Designing a minibinder for a bacterial pentapeptide repeat protein

The target is a pentapeptide repeat-containing protein from bacteria, possibly one domain of a longer chain. Its sequence: MMSRRRRRAASDVDEYQGTPGTLSRKQVQDAIRRRTSLQNADIRGLDLSGLNFDGMDLSLAKLAETNLSSCSFRNANLSGASMWCANLQDAVLDGALLDNADLDLANLDGVTVKGARLKKTILPFAKLPMDTVRTAIKTGARLRMEPGELES

The site lies near its C-terminus and takes in a loop at Phe125, a helix spanning Met130 to Lys138, a strand from Ala141 to Met145 and the tail beyond. All structures and binding effects here were computed, not measured.

The starting binder had 70 residues and no reliably predicted position on the target. Its sequence: DALIVDISLSEASAGLEPESEEEEENRLYRFTFTFGGKSVTLELTEAAAIVELERSAREYMREMRRKAAQ

The two are predicted to dock like this:
Amino acid sequence: MMSRRRRRAASDVDEYQGTPGTLSRKQVQDAIRRRTSLQNADIRGLDLSGLNFDGMDLSLAKLAETNLSSCSFRNANLSGASMWCANLQDAVLDGALLDNADLDLANLDGVTVKGARLKKTILPFAKLPMDTVRTAIKTGARLRMEPGELES
Amino acid sequence: DALIVDISLSEASAGLEPESEEEEENRLYRFTFTFGGKSVTLELTEAAAIVELERSAREYMREMRRKAAQ
């Protein structure tokens, strides 16, 4: 007689539900190879570092907590994508459409955004490269500022 | 606790790309900054807009702290 159901506390549910989205890394790589759309794709929590998404449609994709370091998104459509807490260190977003995307708490160290559109894009203000700040202001971004950032 | 500042650029100031880096630095753009549903519209250079963004956000946060302390 097993009372293992008592161990289905919130921590157990978190453990069972895991962290990856509905697509695997292999499925993402297949989409890249075929240049098929990743619109609405759920690829949260994956390690996708170094991959090339140039020109692809990732609009409305769920990329939260995904490792996207050193990825290329040149001219990609990331409109409405959720990239909350994503690692975009050294990623190339040149020419990308990021309208309404959520990049809050993302790591944007070393990112480039030449020609990107950041309209209504949520960006953490602290530690942004100046070229990214300029692009954000000129394209109408939404800047998240912590109170401590404003006291100095 | 964090502040979201919405920025928009007026279509009246949008148009031709600057012809030089000096023209870009001196060009006036019409910015609208929105804090919690209230907006201010100013004509500023890009550099001044960054400064004004920080100043306006700081002032807004001071006002919110005053109201919370009442």

Step 1. Leu53Glu put a negative charge in the binder's second helix, where leucine had no dependable contacts. The predicted outcome for binding was a decline. The complex stayed uncertain, but losing a hydrophobic side chain may have been costly.

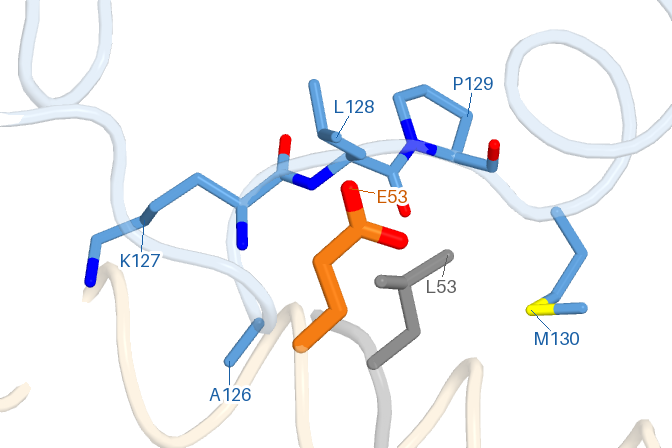
Leu53Glu near target Ala126 to Met130, with the old side chain gray, the new one orange and target residues blue. Only one of the repeated predictions is pictured each time, with dashes for its possible hydrogen bonds; only those that persist from model to model count as bonds in the text.

Step 2. Val5Glu changed the binder's first strand, where valine had no known partner. Swapping it in left a weaker predicted binder. No clear pose emerged; glutamate may simply suit a strand less well than valine.

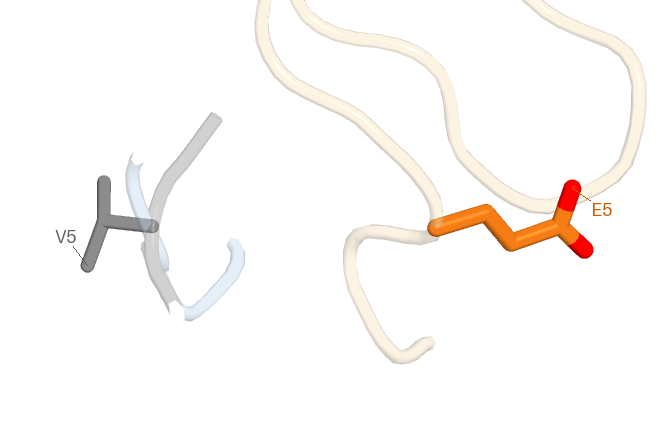
Val5Glu, with no target residue close enough to be drawn.

Step 3. Ala49Asn replaced a second-helix alanine that had no established contacts. According to the prediction, it made the binder worse at holding the target. Placement remained unsure, though asparagine's poor fit to helices is one possible cause.

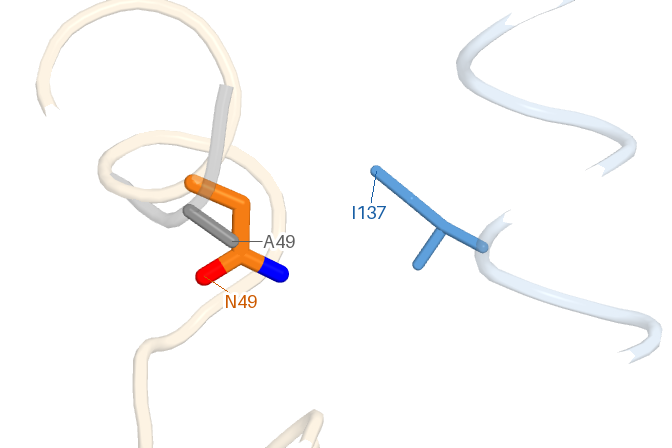
Ala49Asn near target Ile137.

Step 4. Ala49Tyr tried an aromatic ring in place of the same alanine. The modelled variant seemed to bind less strongly than the best design so far, still without a settled pose. Both replacements were larger than alanine, so room may be limited here.

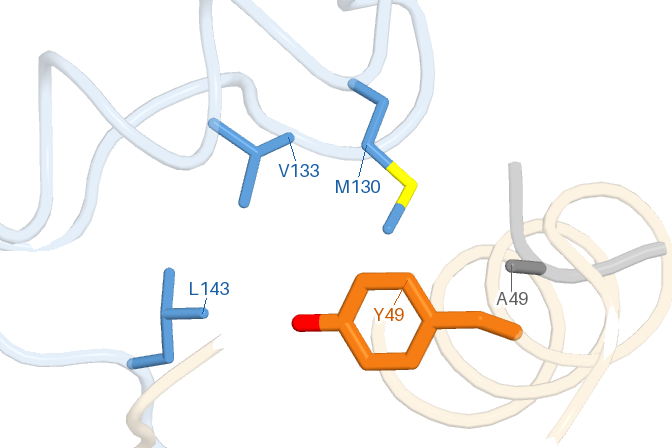
Ala49Tyr near target Met130, Val133 and Leu143.

Step 5. Leu3Ala trimmed a first-strand leucine whose partners were unknown. Predicted affinity fell. No contacts could be assigned, but alanine offers less hydrophobic surface to bury.

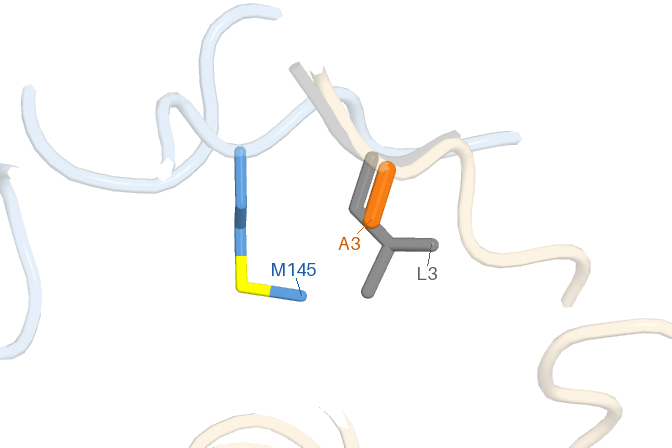
Leu3Ala near target Met145.

Step 6. Leu53Lys gave the still unplaced helix leucine a positive charge. Against the best design so far, the computed outcome was a loss, with the pose unresolved. Neither charge suited this position, suggesting that it needed a nonpolar side chain.

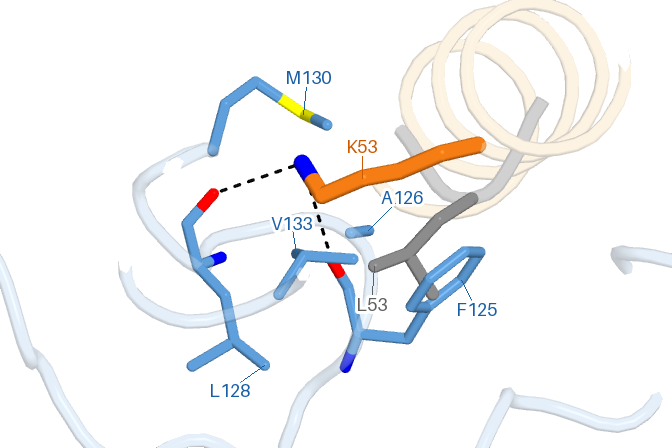
Leu53Lys near target Phe125, Ala126, Leu128, Met130 and Val133.

Step 7. Ile7Lys altered a first-strand isoleucine with no firm contacts. The result was a decline in predicted binding. The binder again lacked a trustworthy position, and a flexible, charged chain may have been a poor substitute for isoleucine's branched bulk.

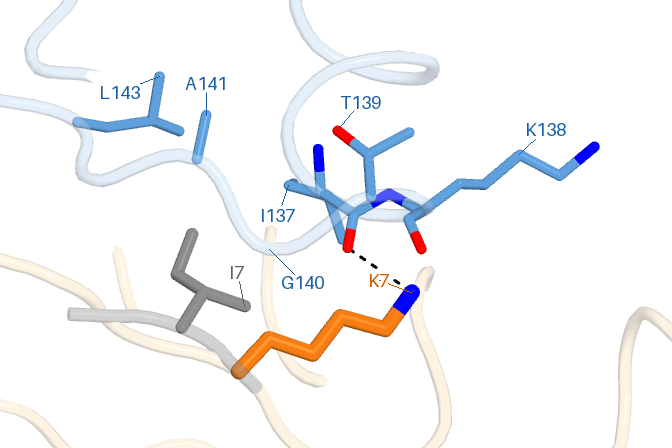
Ile7Lys near target Ile137 to Ala141 and Leu143.

Step 8. Arg65Lys exchanged positive residues late in the second helix, where arginine had no identified partner. The swap left an about equally good predicted binder, just as hard to place. Keeping the charge probably changed little, and the edit was not retained.

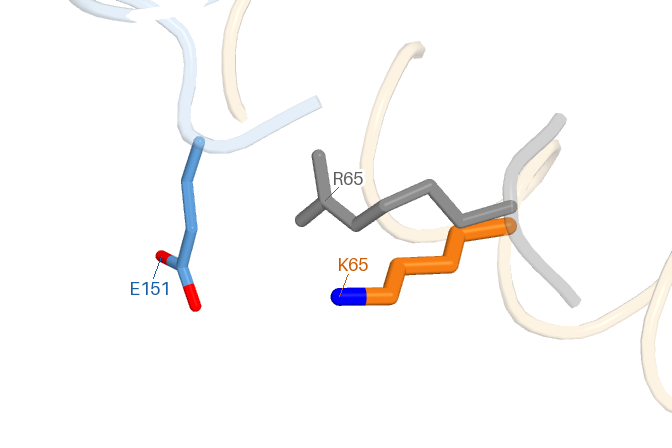
Arg65Lys near target Glu151.

Step 9. Ile7His put a polar ring in place of the strand isoleucine, whose contacts remained unknown. The prediction made this binder worse at holding the target. There was no reliable pose, but histidine, like lysine, would sacrifice isoleucine's shape and hydrophobicity.

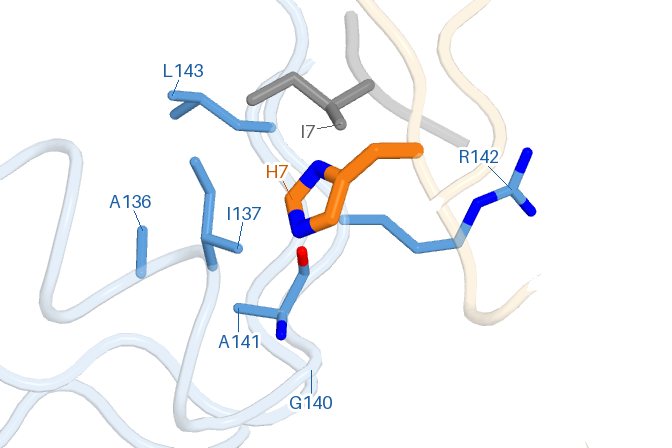
Ile7His near target Ala136, Ile137 and Gly140 to Leu143.

Step 10. Phe31Glu changed the binder's second strand, where phenylalanine had no assignable contacts. The variant appeared in the model to bind less strongly than the best design so far. Its position was uncertain, and trading a ring for a charge could have hurt either the fold or the interface.

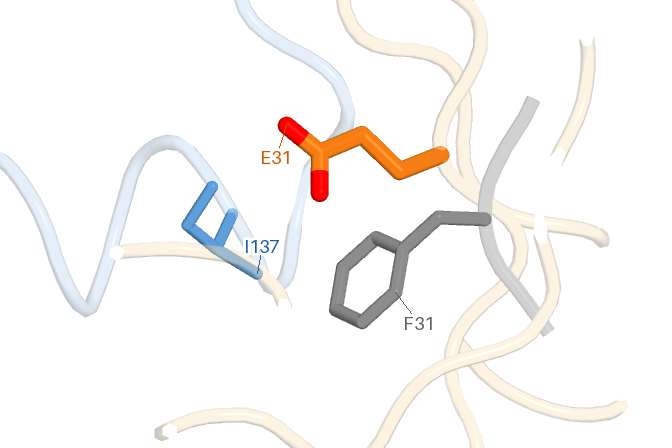
Phe31Glu near target Ile137.

Step 11. Ile50Leu shifted the branch point of a second-helix side chain with no established partners. Computed affinity was reduced. With no dependable pose, contacts could not explain why, and the starting design remained the best so far.

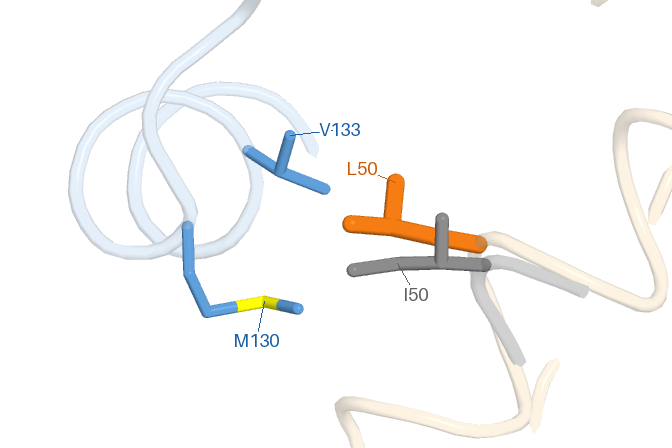
Ile50Leu near target Met130 and Val133.

Step 12. Ala2Glu added a negative charge to the binder's N-terminal loop, where alanine had no known contacts. The predicted outcome was a gain, and this became the best design so far. The binder now had a credible pose, with Glu2 lying against target Arg144 and Glu146 and forming a salt bridge to the arginine. That pairing may have anchored the end of the first strand, despite the like charge on Glu146.

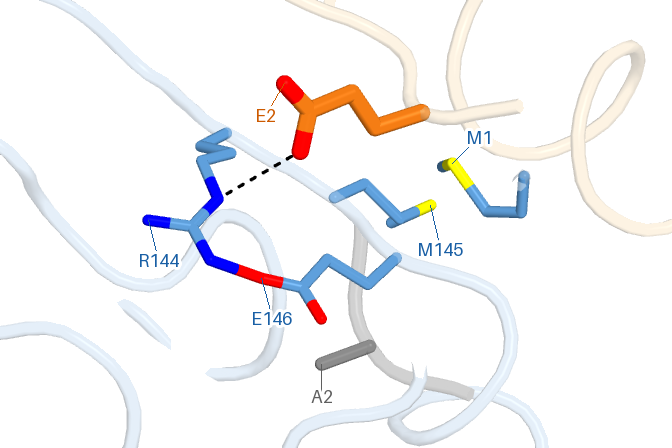
Ala2Glu near target Met1, Arg144, Met145 and Glu146.

Step 13. Leu3Glu changed the next residue, which rested on target Phe125 and Met145 and made a backbone hydrogen bond with Met145. The outcome was a steep decline in predicted binding, and the pose became unreliable. Together with Leu3Ala, this suggested that those hydrophobic partners need a sizeable nonpolar side chain.

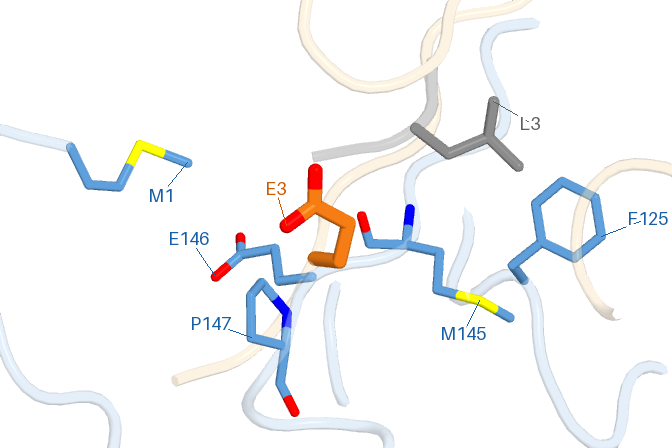
Leu3Glu near target Met1, Phe125 and Met145 to Pro147.

Step 14. Ile7Val removed one carbon from a residue that touched target Ile137, Gly140 and Leu143 and hydrogen-bonded to Ala141 through the backbone. The swap left a much weaker predicted binder, with no clear placement. Valine is also hydrophobic and favors strands, so this result, alongside lysine and histidine, pointed to a need for isoleucine's particular reach and shape.

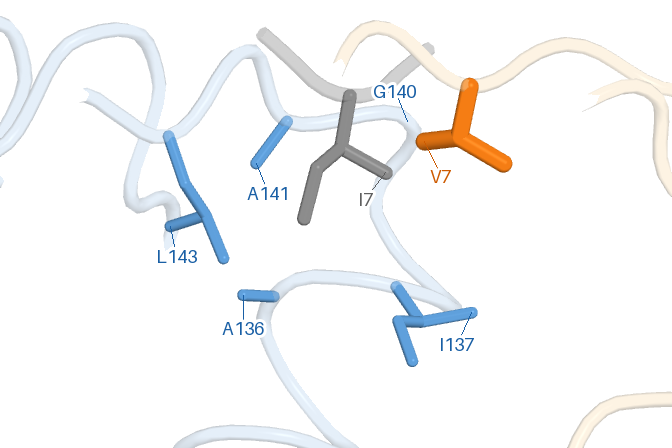
Ile7Val near target Ala136, Ile137, Gly140, Ala141 and Leu143.

Step 15. Ala57Lys lengthened a second-helix residue that sat against target Phe125 and Met145. According to the prediction, it made the binder far better at holding the target, and it was carried forward with Ala2Glu. Lys57 kept both contacts and added a hydrogen bond to the Phe125 backbone. Its long carbon chain probably covered the hydrophobic surface while its amino group reached a polar partner. Elsewhere, binder Val5, Glu46 and Ile50 gained contact with target Leu143, Ile137 and Arg134, respectively. Binder Glu2 kept its salt bridge but no longer nestled against Arg144, and binder Tyr60 lost a hydrogen bond to the target's Met145 backbone.

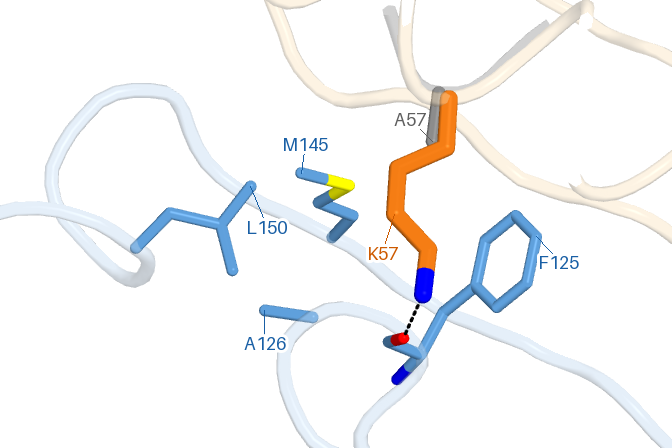
Ala57Lys near target Phe125, Ala126, Met145 and Leu150.

Step 16. Leu53Ile reshaped a helix side chain that met target Phe125, Ile137 and Leu143. The modelled variant seemed to bind far less strongly than the best design so far. Ile53 touched the same residues, while binder Lys57 gained a hydrogen bond to the target's Ala126 backbone and binder Glu46 lost its salt bridge to target Lys138. These shifts do not readily explain so large a drop. Isoleucine branches close to the backbone and may have nudged the helix; given the earlier charged variants, both shape and hydrophobicity seemed to matter.

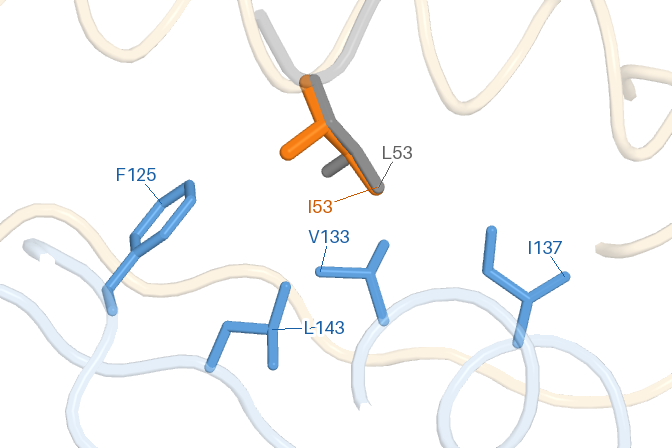
Leu53Ile near target Phe125, Val133, Ile137 and Leu143.

Step 17. Glu46Asp shortened a second-helix residue that formed salt bridges with target Arg134 and Lys138 and leaned on Ile137. Predicted affinity fell sharply, and the binder could no longer be placed with confidence. Aspartate kept the charge but may have been too short to reach both partners, and it is also less suited to helices.

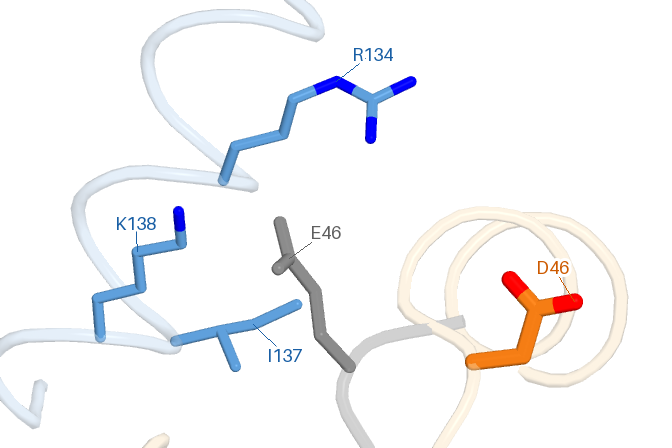
Glu46Asp near target Arg134, Ile137 and Lys138.

The best design overall was Ala2Glu + Ala57Lys, with a confidently modelled interface and far better predicted binding than the start. Its sequence: DELIVDISLSEASAGLEPESEEEEENRLYRFTFTFGGKSVTLELTEAAAIVELERSKREYMREMRRKAAQ

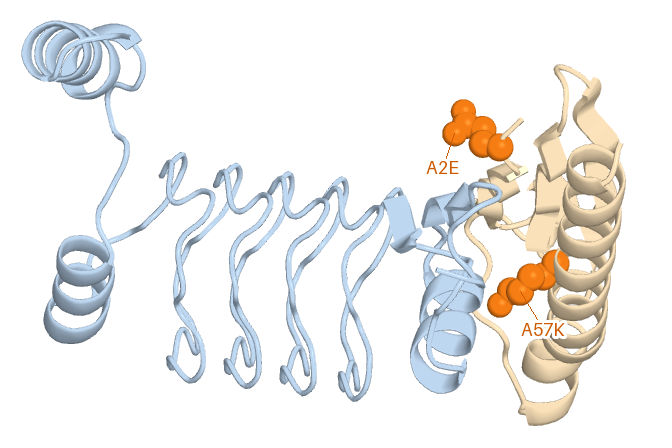
The final complex, with the target pale blue, the binder pale orange and the Ala2Glu and Ala57Lys side chains as orange spheres.

For this target, the predictions favor a strand paired with the target's own, through backbone hydrogen bonds from binder Leu3, Val5 and Ile7 to Met145, Leu143 and Ala141. Those side chains join binder Phe31 and Leu53 in covering the target's hydrophobic patch of Phe125, Ile137 and Leu143. Binder Ile50 meets target Met130 and Arg134, while binder Tyr60, Met61 and Met64 extend the contact from target Met145 into the tail, although those last three were never varied.

Around this core, the predictions favor long polar side chains with a partner in reach: glutamate at binder position 2 for target Arg144, glutamate at 46 for Arg134 and Lys138, and lysine at 57 for the Phe125 backbone. Binder Asp6 and Glu24 add modelled salt bridges to target Arg142 and Lys138, but were untested.

The predictions argue against charges at binder positions 3, 5, 7, 31 and 53, and against enlarging Ala49, although much of that evidence came from uncertain poses. They also call for care with conservative swaps, since Ile7Val, Leu53Ile and Glu46Asp each preserved the general chemistry and still caused a large loss in computed binding.